A minibinder against NADPH-dependent 7-cyano-7-deazaguanine reductase

The starting design was a 64-residue minibinder with three strands and a helix. It lay with its first strand along a strand of the target, NADPH-dependent 7-cyano-7-deazaguanine reductase from Deltaproteobacteria. All structures and binding outcomes here were computed, and none was measured.

Target sequence: MANDLPEKHGTKLIAEAKLEPIEFKYQDPPSLIYFTCPEGTSLCPRSGFPDFWTAHIWYVPQKYLVELKSLKIYINKFRNESHYHEELAHLILRDLVEVLRPHYLKIVMDYTRRGNIQTDVIVERFEPSYQGPRAPEWKVRYDFR

Starting binder: QDYDDDKDYDIKIYEFQQGDKYYFAILVYQNGKLILKFMFPADDDGLEKLNKLYDLVIEWIEKQ

Modelled complex:
């Protein structure tokens, strides 16, 4: 068993700590679940310095909830990884969708203001016919259309 | 404090869905007023375009 894990495969698993699902029994009425992960950090590929952020995550589960200890570990692994501001939210969204397959998911990466610049990254995913609860608009109302 | 802090910038980066396609947008606010708006498809090159555009916005802000 131990010799079935090549060094590269084991290193990859450690670097990509896995989100774990929990089976969700109570799907009616739909639940809008909200987490904040306020102690996020990752390395900035542009400067080499740490970025600091709060991840705001809203989802409406279908079959699965995210197991909270695995989410904590998953978020903390980014502290040793280089990620562009504009991309990290999309990575987290993709990973959560893959594990949870929720009806609805929204992530806001609220980066700590650096000097006179604030950056927020807002990503949202839902089925085209989705009619359930949604996360509120983030800070400023704007209609893209 | 008397400083040129009057130019605060908020950059909001969105991914949104229109029909069965996804788009990226960058909205740049100066002191709460929308001053720049970019929108383009989240296609195969979309993240690369987003990265380059974000860098250009930061560079532009830093020259103000």
């Amino acid at each position: 068993m131990a010799n079935d894990l090549p060094e590269k495969h084991g290193t990859k698993l450690i670097a990509e700590a896995k989100l774990e699902p929990i089976e969700f029994k109570y799907q009616d009425p739909p639940s809008l679940i909200y987490f904040t992960c306020p102690e996020g950090t990752s390395l900035c590929p542009r400067s080499g310095f740490p970025d600091f952020w709060t991840a705001h995550i809203w989802y409406v589960p279908q079959k699965y909830l995210v197991e909270l200890k695995s989410l904590k570990i998953y978020i903390n692994k980014f502290r040793n990884e280089s990620h562009y501001h504009e991309e990290l939210a999309h990575l987290i969204l993709r990973d959560l969708v893959e594990v949870l397959r929720p009806h609805y998911l929204k992530i806001v990466m609220d980066y700590t203001r650096r000097g006179n610049i604030q950056t927020d990254v807002i990503v949202e995913r839902f089925e085209p016919s989705y009619q359930g609860p949604r996360a509120p608009e983030w800070k400023v109302r704007y209609d893209f259309r | 404090q008397d400083y040129d802090d009057d130019k605060d910038y908020d950059i909001k980066i969105y991914e949104f869905q229109q029909g069965d396609k996804y788009y990226f947008a960058i909205l740049v606010y100066q002191n709460g007023k929308l001053i720049l708006k970019f929108m383009f498809p989240a296609d195969d090159d979309g993240l690369e375009k987003l990265n380059k555009l974000y860098d250009l916005v930061i560079e532009w802000i830093e020259k103000q």

The binder's Tyr9, Ile11, Ile13 and Glu15 formed a ladder of backbone hydrogen bonds with the target's Asn116, Gln118, Asp120 and Ile122. On one side of this pairing, the binder's helix covered the target's Arg46, Glu86 and Ile117. On the other, its sheet met the target's tail, from Val140 to Phe144. Each variant was made from the best design so far, the template, and compared with it.

Lys12His and Asp20Arg left the design a stronger predicted binder. On the binder's first strand, Lys12 had made a salt bridge to the target's Asp120 and touched Val140. His12 hydrogen-bonded to that aspartate and packed against Ile122, Trp138 and Val140, suggesting that a compact polar ring suited this partly nonpolar site. Loop position 20 had no steady contact before or after, though its share cannot be separated. Both replacements entered the template.

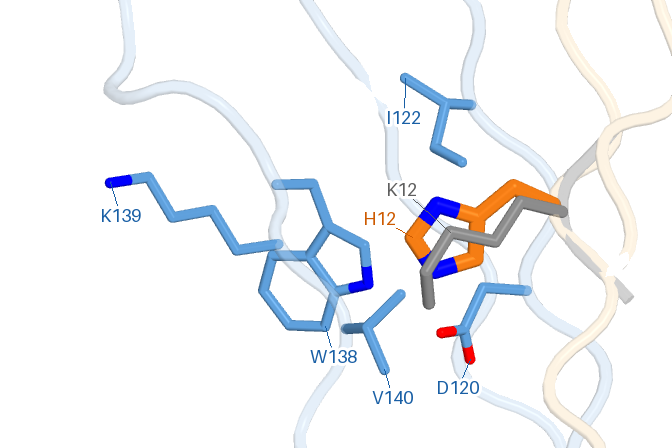
Lys12His beside the target's Asp120, Ile122, Trp138 and Val140, with the old side chain gray, the new one orange and target residues blue. Throughout, dashed lines are the polar contacts of just the one model drawn; the text follows the consensus of the predictions, so the two can differ.

The variant with His12Asn and Phe24Leu was a weaker predicted hit than the template. Asn12 touched only the target's Ile122, giving up the hydrogen bond to Asp120 and the packing on Trp138 and Val140. On the second strand, Leu24 lost the contact Phe24 had made with the target's His90. Both smaller side chains seemed to fall short of their partners, and neither was kept.

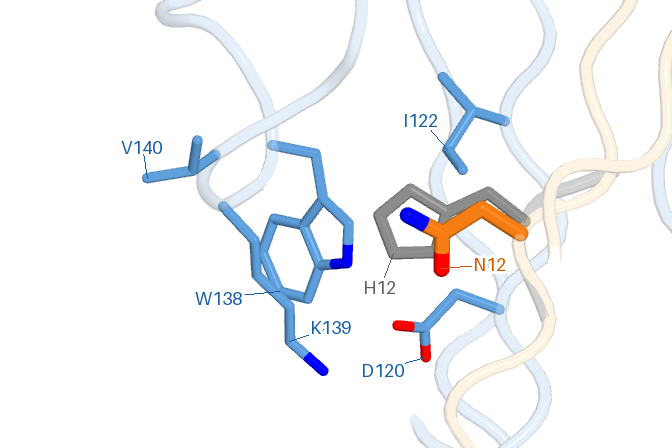
His12Asn with the target's Asp120, Ile122, Trp138 and Val140.

Following Lys7Arg and Glu15Tyr, the complex was predicted to be more stable. Loop position 7 kept its backbone hydrogen bond to the target's Asn116. Position 15 surrendered a salt bridge to the target's Arg125 and a hydrogen bond to His90, but the tyrosine packed on His90, Leu93 and Val123, and the backbone pairing extended to Glu124. Covering that nonpolar patch was plausibly worth more than the polar bonds. Both were carried forward.

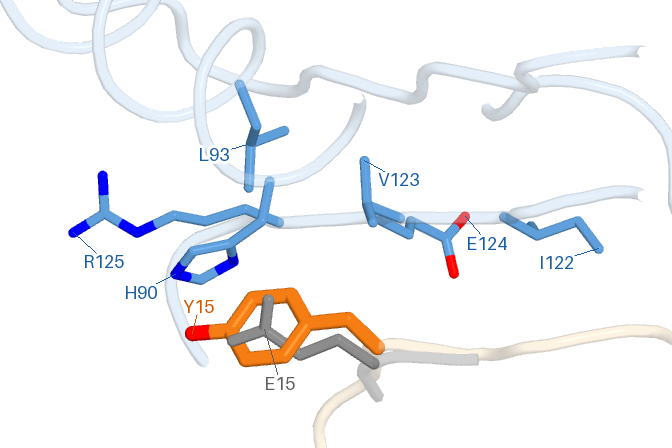
Glu15Tyr among the target's His90, Leu93, Val123, Glu124 and Arg125.

The binder carrying Asn31Asp and Asn51His was predicted to underperform the template. Loop position 31 still touched the target's Tyr142. In the helix, His51 kept the asparagine's contacts with the target's Glu86 and Glu87, adding packing on Tyr84 and a hydrogen bond to Glu86. These richer contacts did not explain the decline, though the new charge at position 31 may have been costly. The template stood.

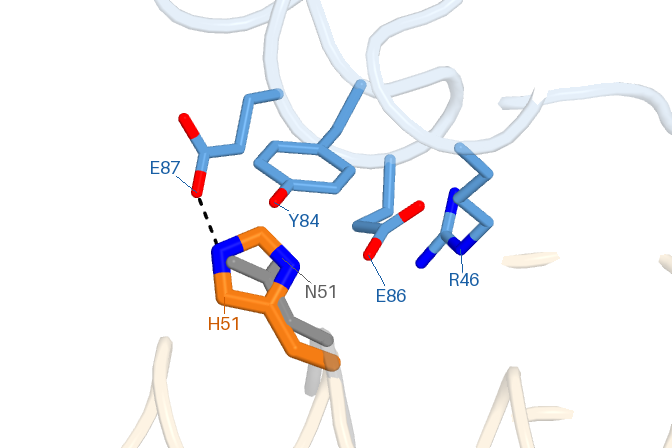
Asn51His near the target's Tyr84, Glu86 and Glu87.

Tyr15Leu and Gln17Gly left the design a far weaker predicted binder. Leu15 preserved the backbone pairing and the packing on the target's His90 and Val123, but no longer reached Leu93. Gln17 had rested on the target's Phe126 and hydrogen-bonded to its backbone, whereas glycine only grazed it. Glycine also makes strands more flexible, so this end of the pairing may have loosened. Both were discarded.

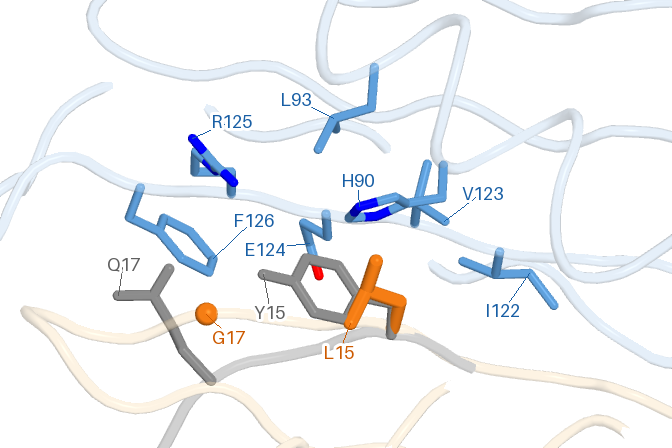
Tyr15Leu and Gln17Gly with the target's His90, Leu93, Val123 and Phe126.

With His12Lys, Tyr14Ile, Tyr15Glu and Asn51His, the design was a weaker predicted hit. The reversions at 12 and 15 restored salt bridges to the target's Asp120 and Arg125, but lost packing on Trp138, Val140 and Leu93. Ile14 touched the target's Phe144 as well as Ile122, and His51 again reached Tyr84. The result fitted a preference for rings at 12 and 15, without isolating either, and the template was retained.

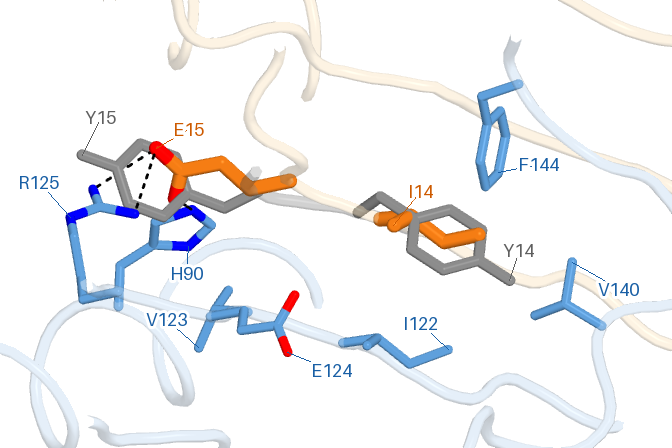
Tyr15Glu and Tyr14Ile near the target's His90, Ile122, Arg125 and Phe144.

After Ile13Leu and Tyr29Lys, the modelled complex was less stable. Leu13 kept the backbone pairing and still packed on the target's Glu86 and Val121, while Lys29, on the second strand, still touched Val140. Nearby, the binder's His12 lost the target's Trp138. Leucine favors strands less than isoleucine does, and lysine offers a valine no ring to lie against, so either could have contributed. Neither was adopted.

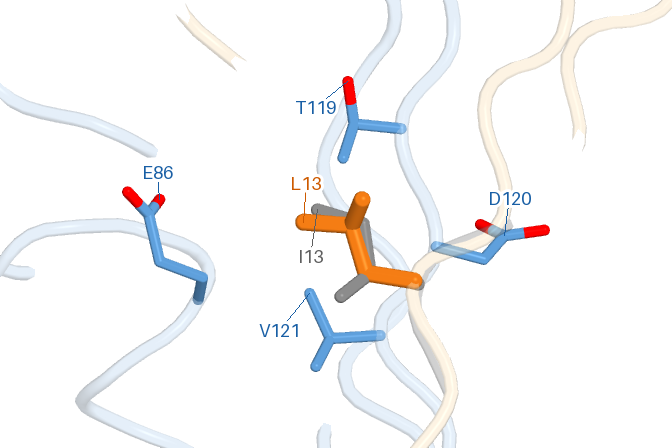
Ile13Leu beside the target's Glu86, Thr119 and Val121.

The binder carrying Tyr9Glu and Gly19Phe fell far short of the template in predicted binding. Glu9 kept the backbone bonds and added a hydrogen bond to the target's Asn116. Phe19 found no steady partner where glycine had brushed the target's Pro128. These contacts hardly explained so large a drop. Glutamate may have suited the strand poorly, or the loop may have needed glycine's flexibility. The pair was set aside.

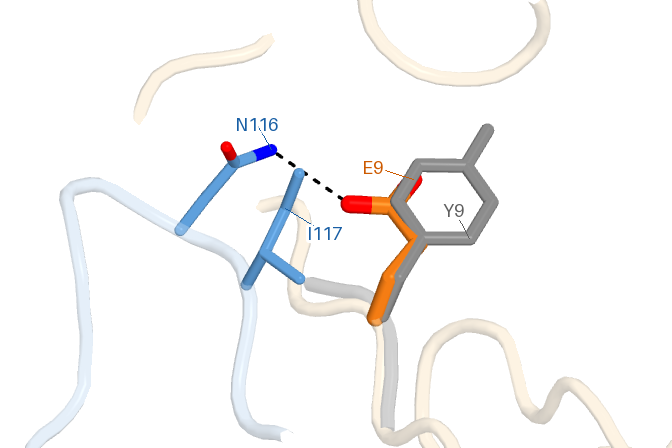
Tyr9Glu next to the target's Asn116 and Ile117.

Ile11Tyr and Tyr22Glu left the design a far weaker predicted binder, with no reliable placement on the target. Ile11 had packed on the target's Ile117 in the middle of the strand pairing, and Tyr22, on the second strand, had lain against Arg125. A tyrosine may have been a poor fit for the isoleucine's place, but without a trustworthy structure that remained a guess. The template was unchanged.

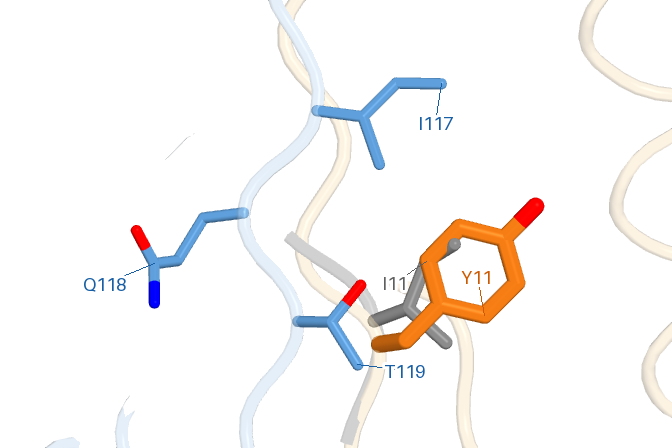
Ile11Tyr with the target's Ile117, Gln118 and Thr119.

The variant with Ile13Tyr and Asn51Gly was a much weaker predicted hit. Tyr13 kept the isoleucine's contacts and also reached the target's Thr119, while the binder's Tyr54 lost its hydrogen bond to that same threonine, which hinted at crowding. Gly51 lost the hydrogen bond to the target's Glu87 and scarcely met Glu86, and glycine tends to destabilize helices. Both were rejected.

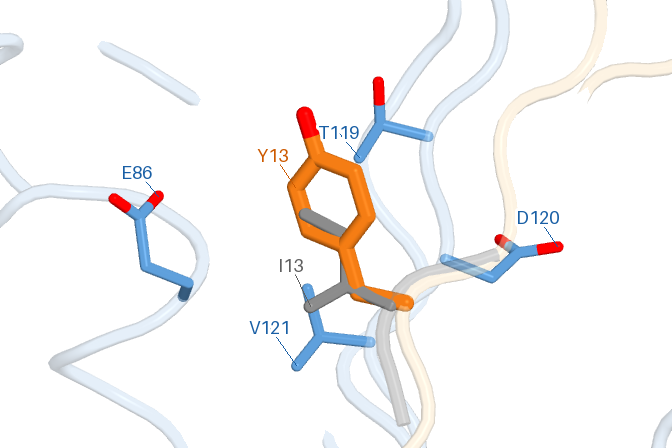
Ile13Tyr among the target's Glu86, Thr119 and Val121.

Following Ile11Ala, Tyr14Trp, Tyr22Phe and Tyr54Leu, the complex was predicted to be far less stable, and its arrangement was uncertain. The original side chains had packed on the target's Ile117, Ile122, Arg125 and Thr119, respectively. Alanine could have left a gap beside Ile117, and leucine could not supply Tyr54's hydrogen bond to Thr119. No single replacement could be blamed, and none was kept.

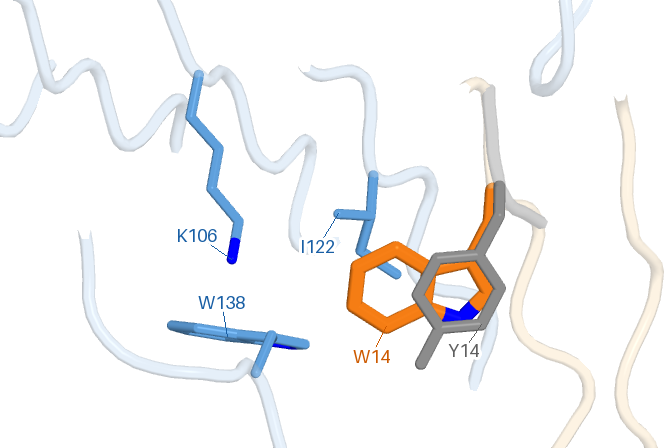
Tyr14Trp near the target's Lys106, Ile122 and Trp138, with the variant laid onto the earlier design's pose.

The binder carrying Ile11Gln and His12Arg was predicted to underperform the template badly, and again could not be docked with confidence. Glutamine put a polar group where isoleucine had met the target's Ile117, and arginine removed the ring that had nestled between Asp120 and Trp138. Aromatic, small and polar residues at position 11 had now all accompanied this outcome, suggesting a need for isoleucine's shape, although each came with other changes. The template stayed.

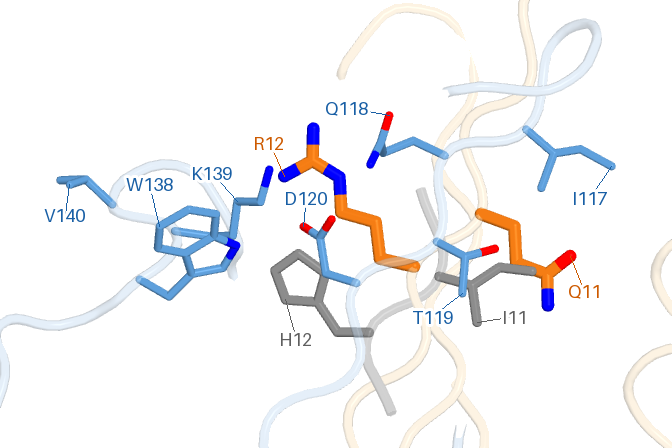
His12Arg and Ile11Gln beside the target's Ile117, Asp120, Trp138 and Val140.

Tyr15Arg and Ile58Phe left the design a much weaker predicted binder. Arg15 still touched the target's His90, but lost Leu93, Val123 and the backbone bond to Glu124. Like glutamate and leucine, it failed to cover the patch as tyrosine had. In the helix, Phe58 still packed on the target's Ile117, so any cost of its bulk went unseen. Neither went forward.

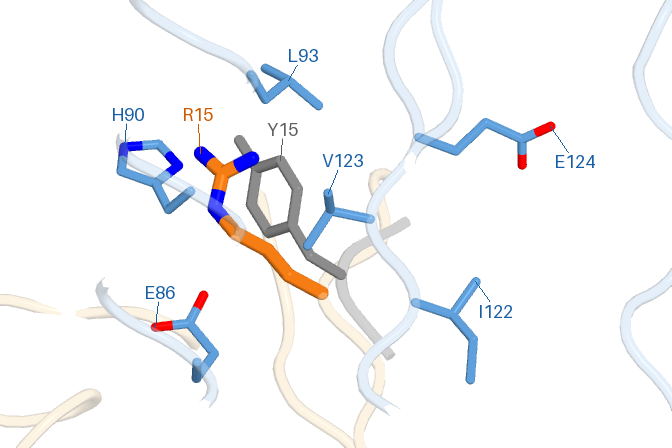
Tyr15Arg with the target's His90, Leu93, Val123 and Glu124.

With Asp10Thr, Tyr14Trp, Gly32Val and Tyr54Arg, the design was a weaker predicted hit. Positions 10 and 14 kept their partners, and Val32 packed on the target's Tyr142. Arg54 gained a salt bridge to the target's Glu86 and a hydrogen bond to His85, but abandoned Thr119 and brought its charge close to Arg46. The binder's Ile58 also came off the target's Ile117. Repulsion and poorer helix packing were plausible causes, and the variant was dropped.

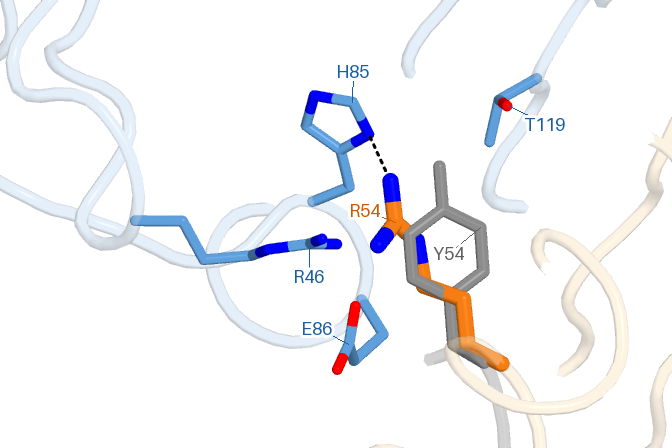
Tyr54Arg among the target's Arg46, His85, Glu86 and Thr119.

After Tyr9Trp, Asp10Thr, Phe24Tyr and Asp55Met, the modelled complex was more stable. Trp9 added packing on the target's Ile117 while preserving the backbone bonds. Thr10, a good strand former, stayed on the target's Gln118 and removed a negative charge near Asp120. Tyr24 touched the target's His90, which Phe24 had ceased to do steadily, and Met55 packed on Arg46 without the former salt bridge. Broader packing may have outweighed that loss. All four joined the template, sharing the credit.

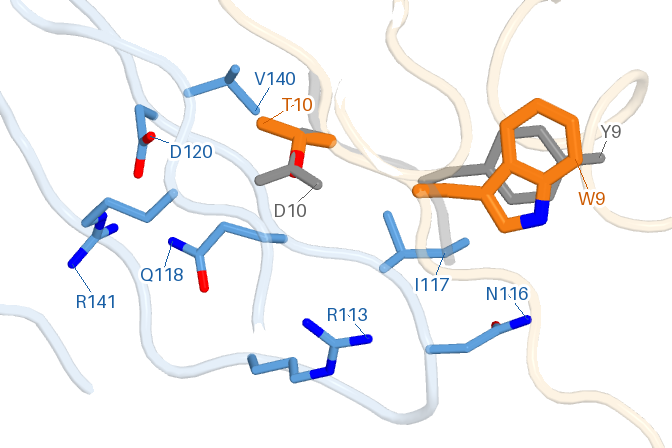
Tyr9Trp and Asp10Thr near the target's Asn116, Ile117, Gln118 and Asp120.

The binder carrying Trp9Asn and Leu50Asn trailed the template by a wide margin in predicted binding, and no dependable pose emerged. Trp9 had covered the target's Ile117, and Leu50 had packed from the helix onto Glu86. Two small polar side chains would offer much less packing and might also have unsettled the binder's fold. Both were discarded.

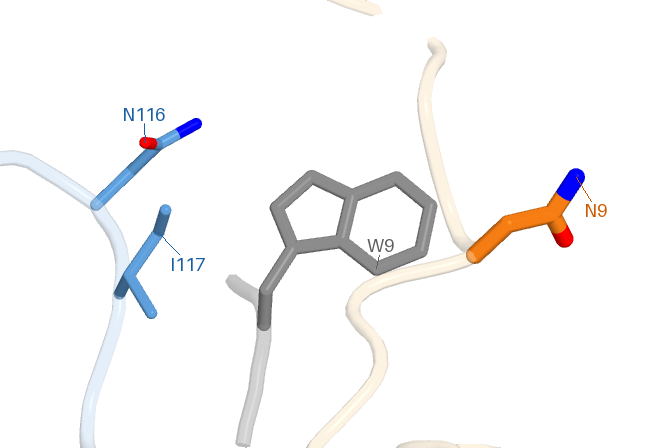
Trp9Asn by the target's Asn116 and Ile117, with the variant laid onto the earlier design's pose.

Asn31His and Ile58Glu left the design a weaker predicted binder. His31 touched the target's Tyr142 just as asparagine had. Glu58, however, lost the isoleucine's contact with the target's Ile117. A carboxylate is a poor partner for a hydrocarbon side chain, making this the likelier cause. The template held.

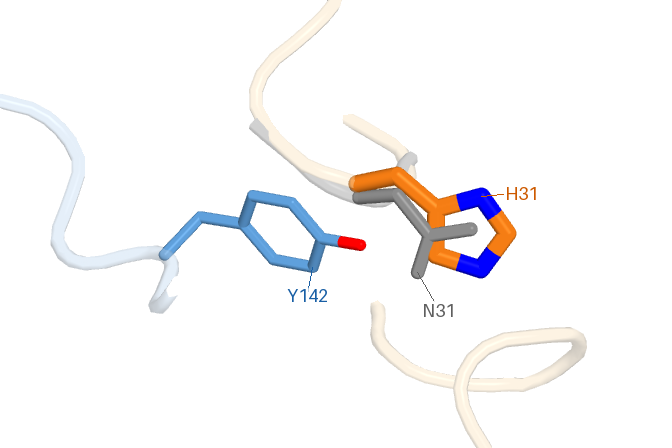
Asn31His beside the target's Tyr142.

The variant with Tyr22Phe and Asn51His was a stronger predicted hit. Phe22 settled against the target's Arg125, which the tyrosine by then only skimmed. His51 exchanged a hydrogen bond to the target's Glu87 for one to Glu86 and added packing on Tyr84. Both had appeared in variants that fared worse, so those results may have reflected the accompanying replacements or the earlier template. Both were now kept.

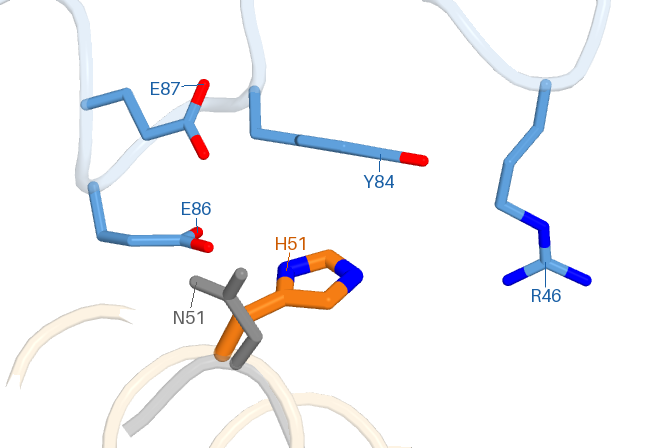
Asn51His with the target's Tyr84, Glu86 and Glu87.

Following Tyr29Phe and Met39Gln, the complex was predicted to be about equally stable. Phe29 packed on the target's Val140 as tyrosine had, suggesting that the hydroxyl mattered little. Position 39, on the third strand, had no steady target contact with either side chain. The template remained as it was.

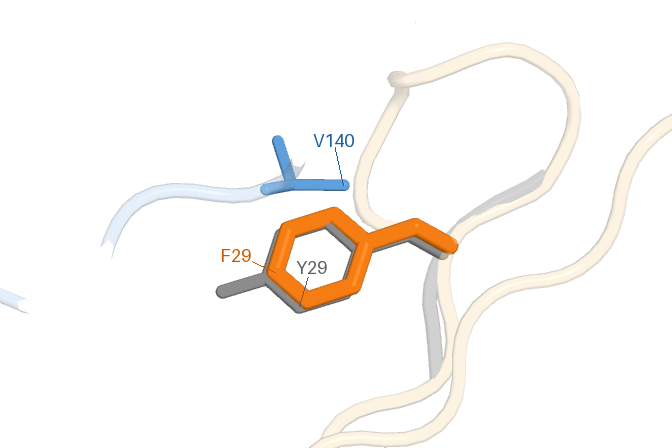
Tyr29Phe against the target's Val140.

The best design overall was therefore the template that had taken up Tyr22Phe and Asn51His. It also carried Lys7Arg, Tyr9Trp, Asp10Thr, Lys12His, Glu15Tyr, Asp20Arg, Phe24Tyr and Asp55Met. Its interface was modelled with confidence, and its predicted binding was far better than that of the starting design.

Final binder: QDYDDDRDWTIHIYYFQQGRKFYYAILVYQNGKLILKFMFPADDDGLEKLHKLYMLVIEWIEKQ

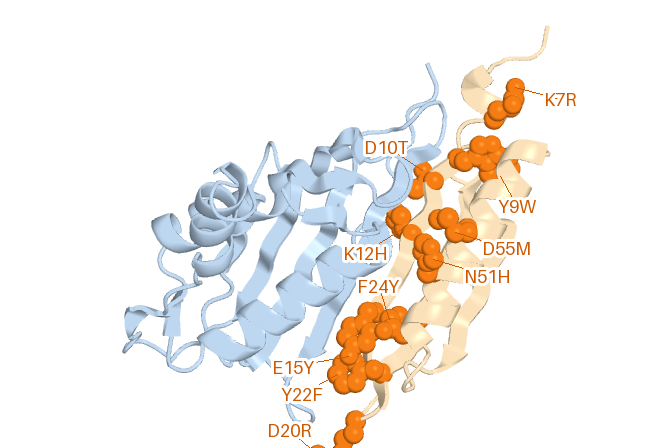
The whole final complex, with the target pale blue, the binder pale orange and side chains that differ from the start as orange spheres.

The predictions favored a binder whose strand, from position 9 to 15, paired with the target's backbone from Asn116 to Glu124. Along that strand they favored tryptophan at 9 and isoleucine at 11 against the target's Ile117, histidine at 12 between Asp120 and Trp138, isoleucine at 13 on Val121, and tyrosine at 15 across His90, Leu93 and Val123. Just beyond, the binder's Gln17 held the target's Phe126, and rings at 22 and 29 lay on Arg125 and Val140. From the helix, the favored arrangement put the binder's Leu50 and His51 on the target's Glu86, Tyr54 on His85 and Thr119, and Ile58 and Ile61 on Ile117.

Since replacements always came in groups, these preferences were inferences. The predictions argued against polar side chains around the target's Ile117, a positive charge at binder position 54 near the target's Arg46, reshaping the binder's isoleucines at 11 and 13, and glycine at 17 or 51. Above all, they favored well-fitted packing around the paired strands, even at the price of a salt bridge.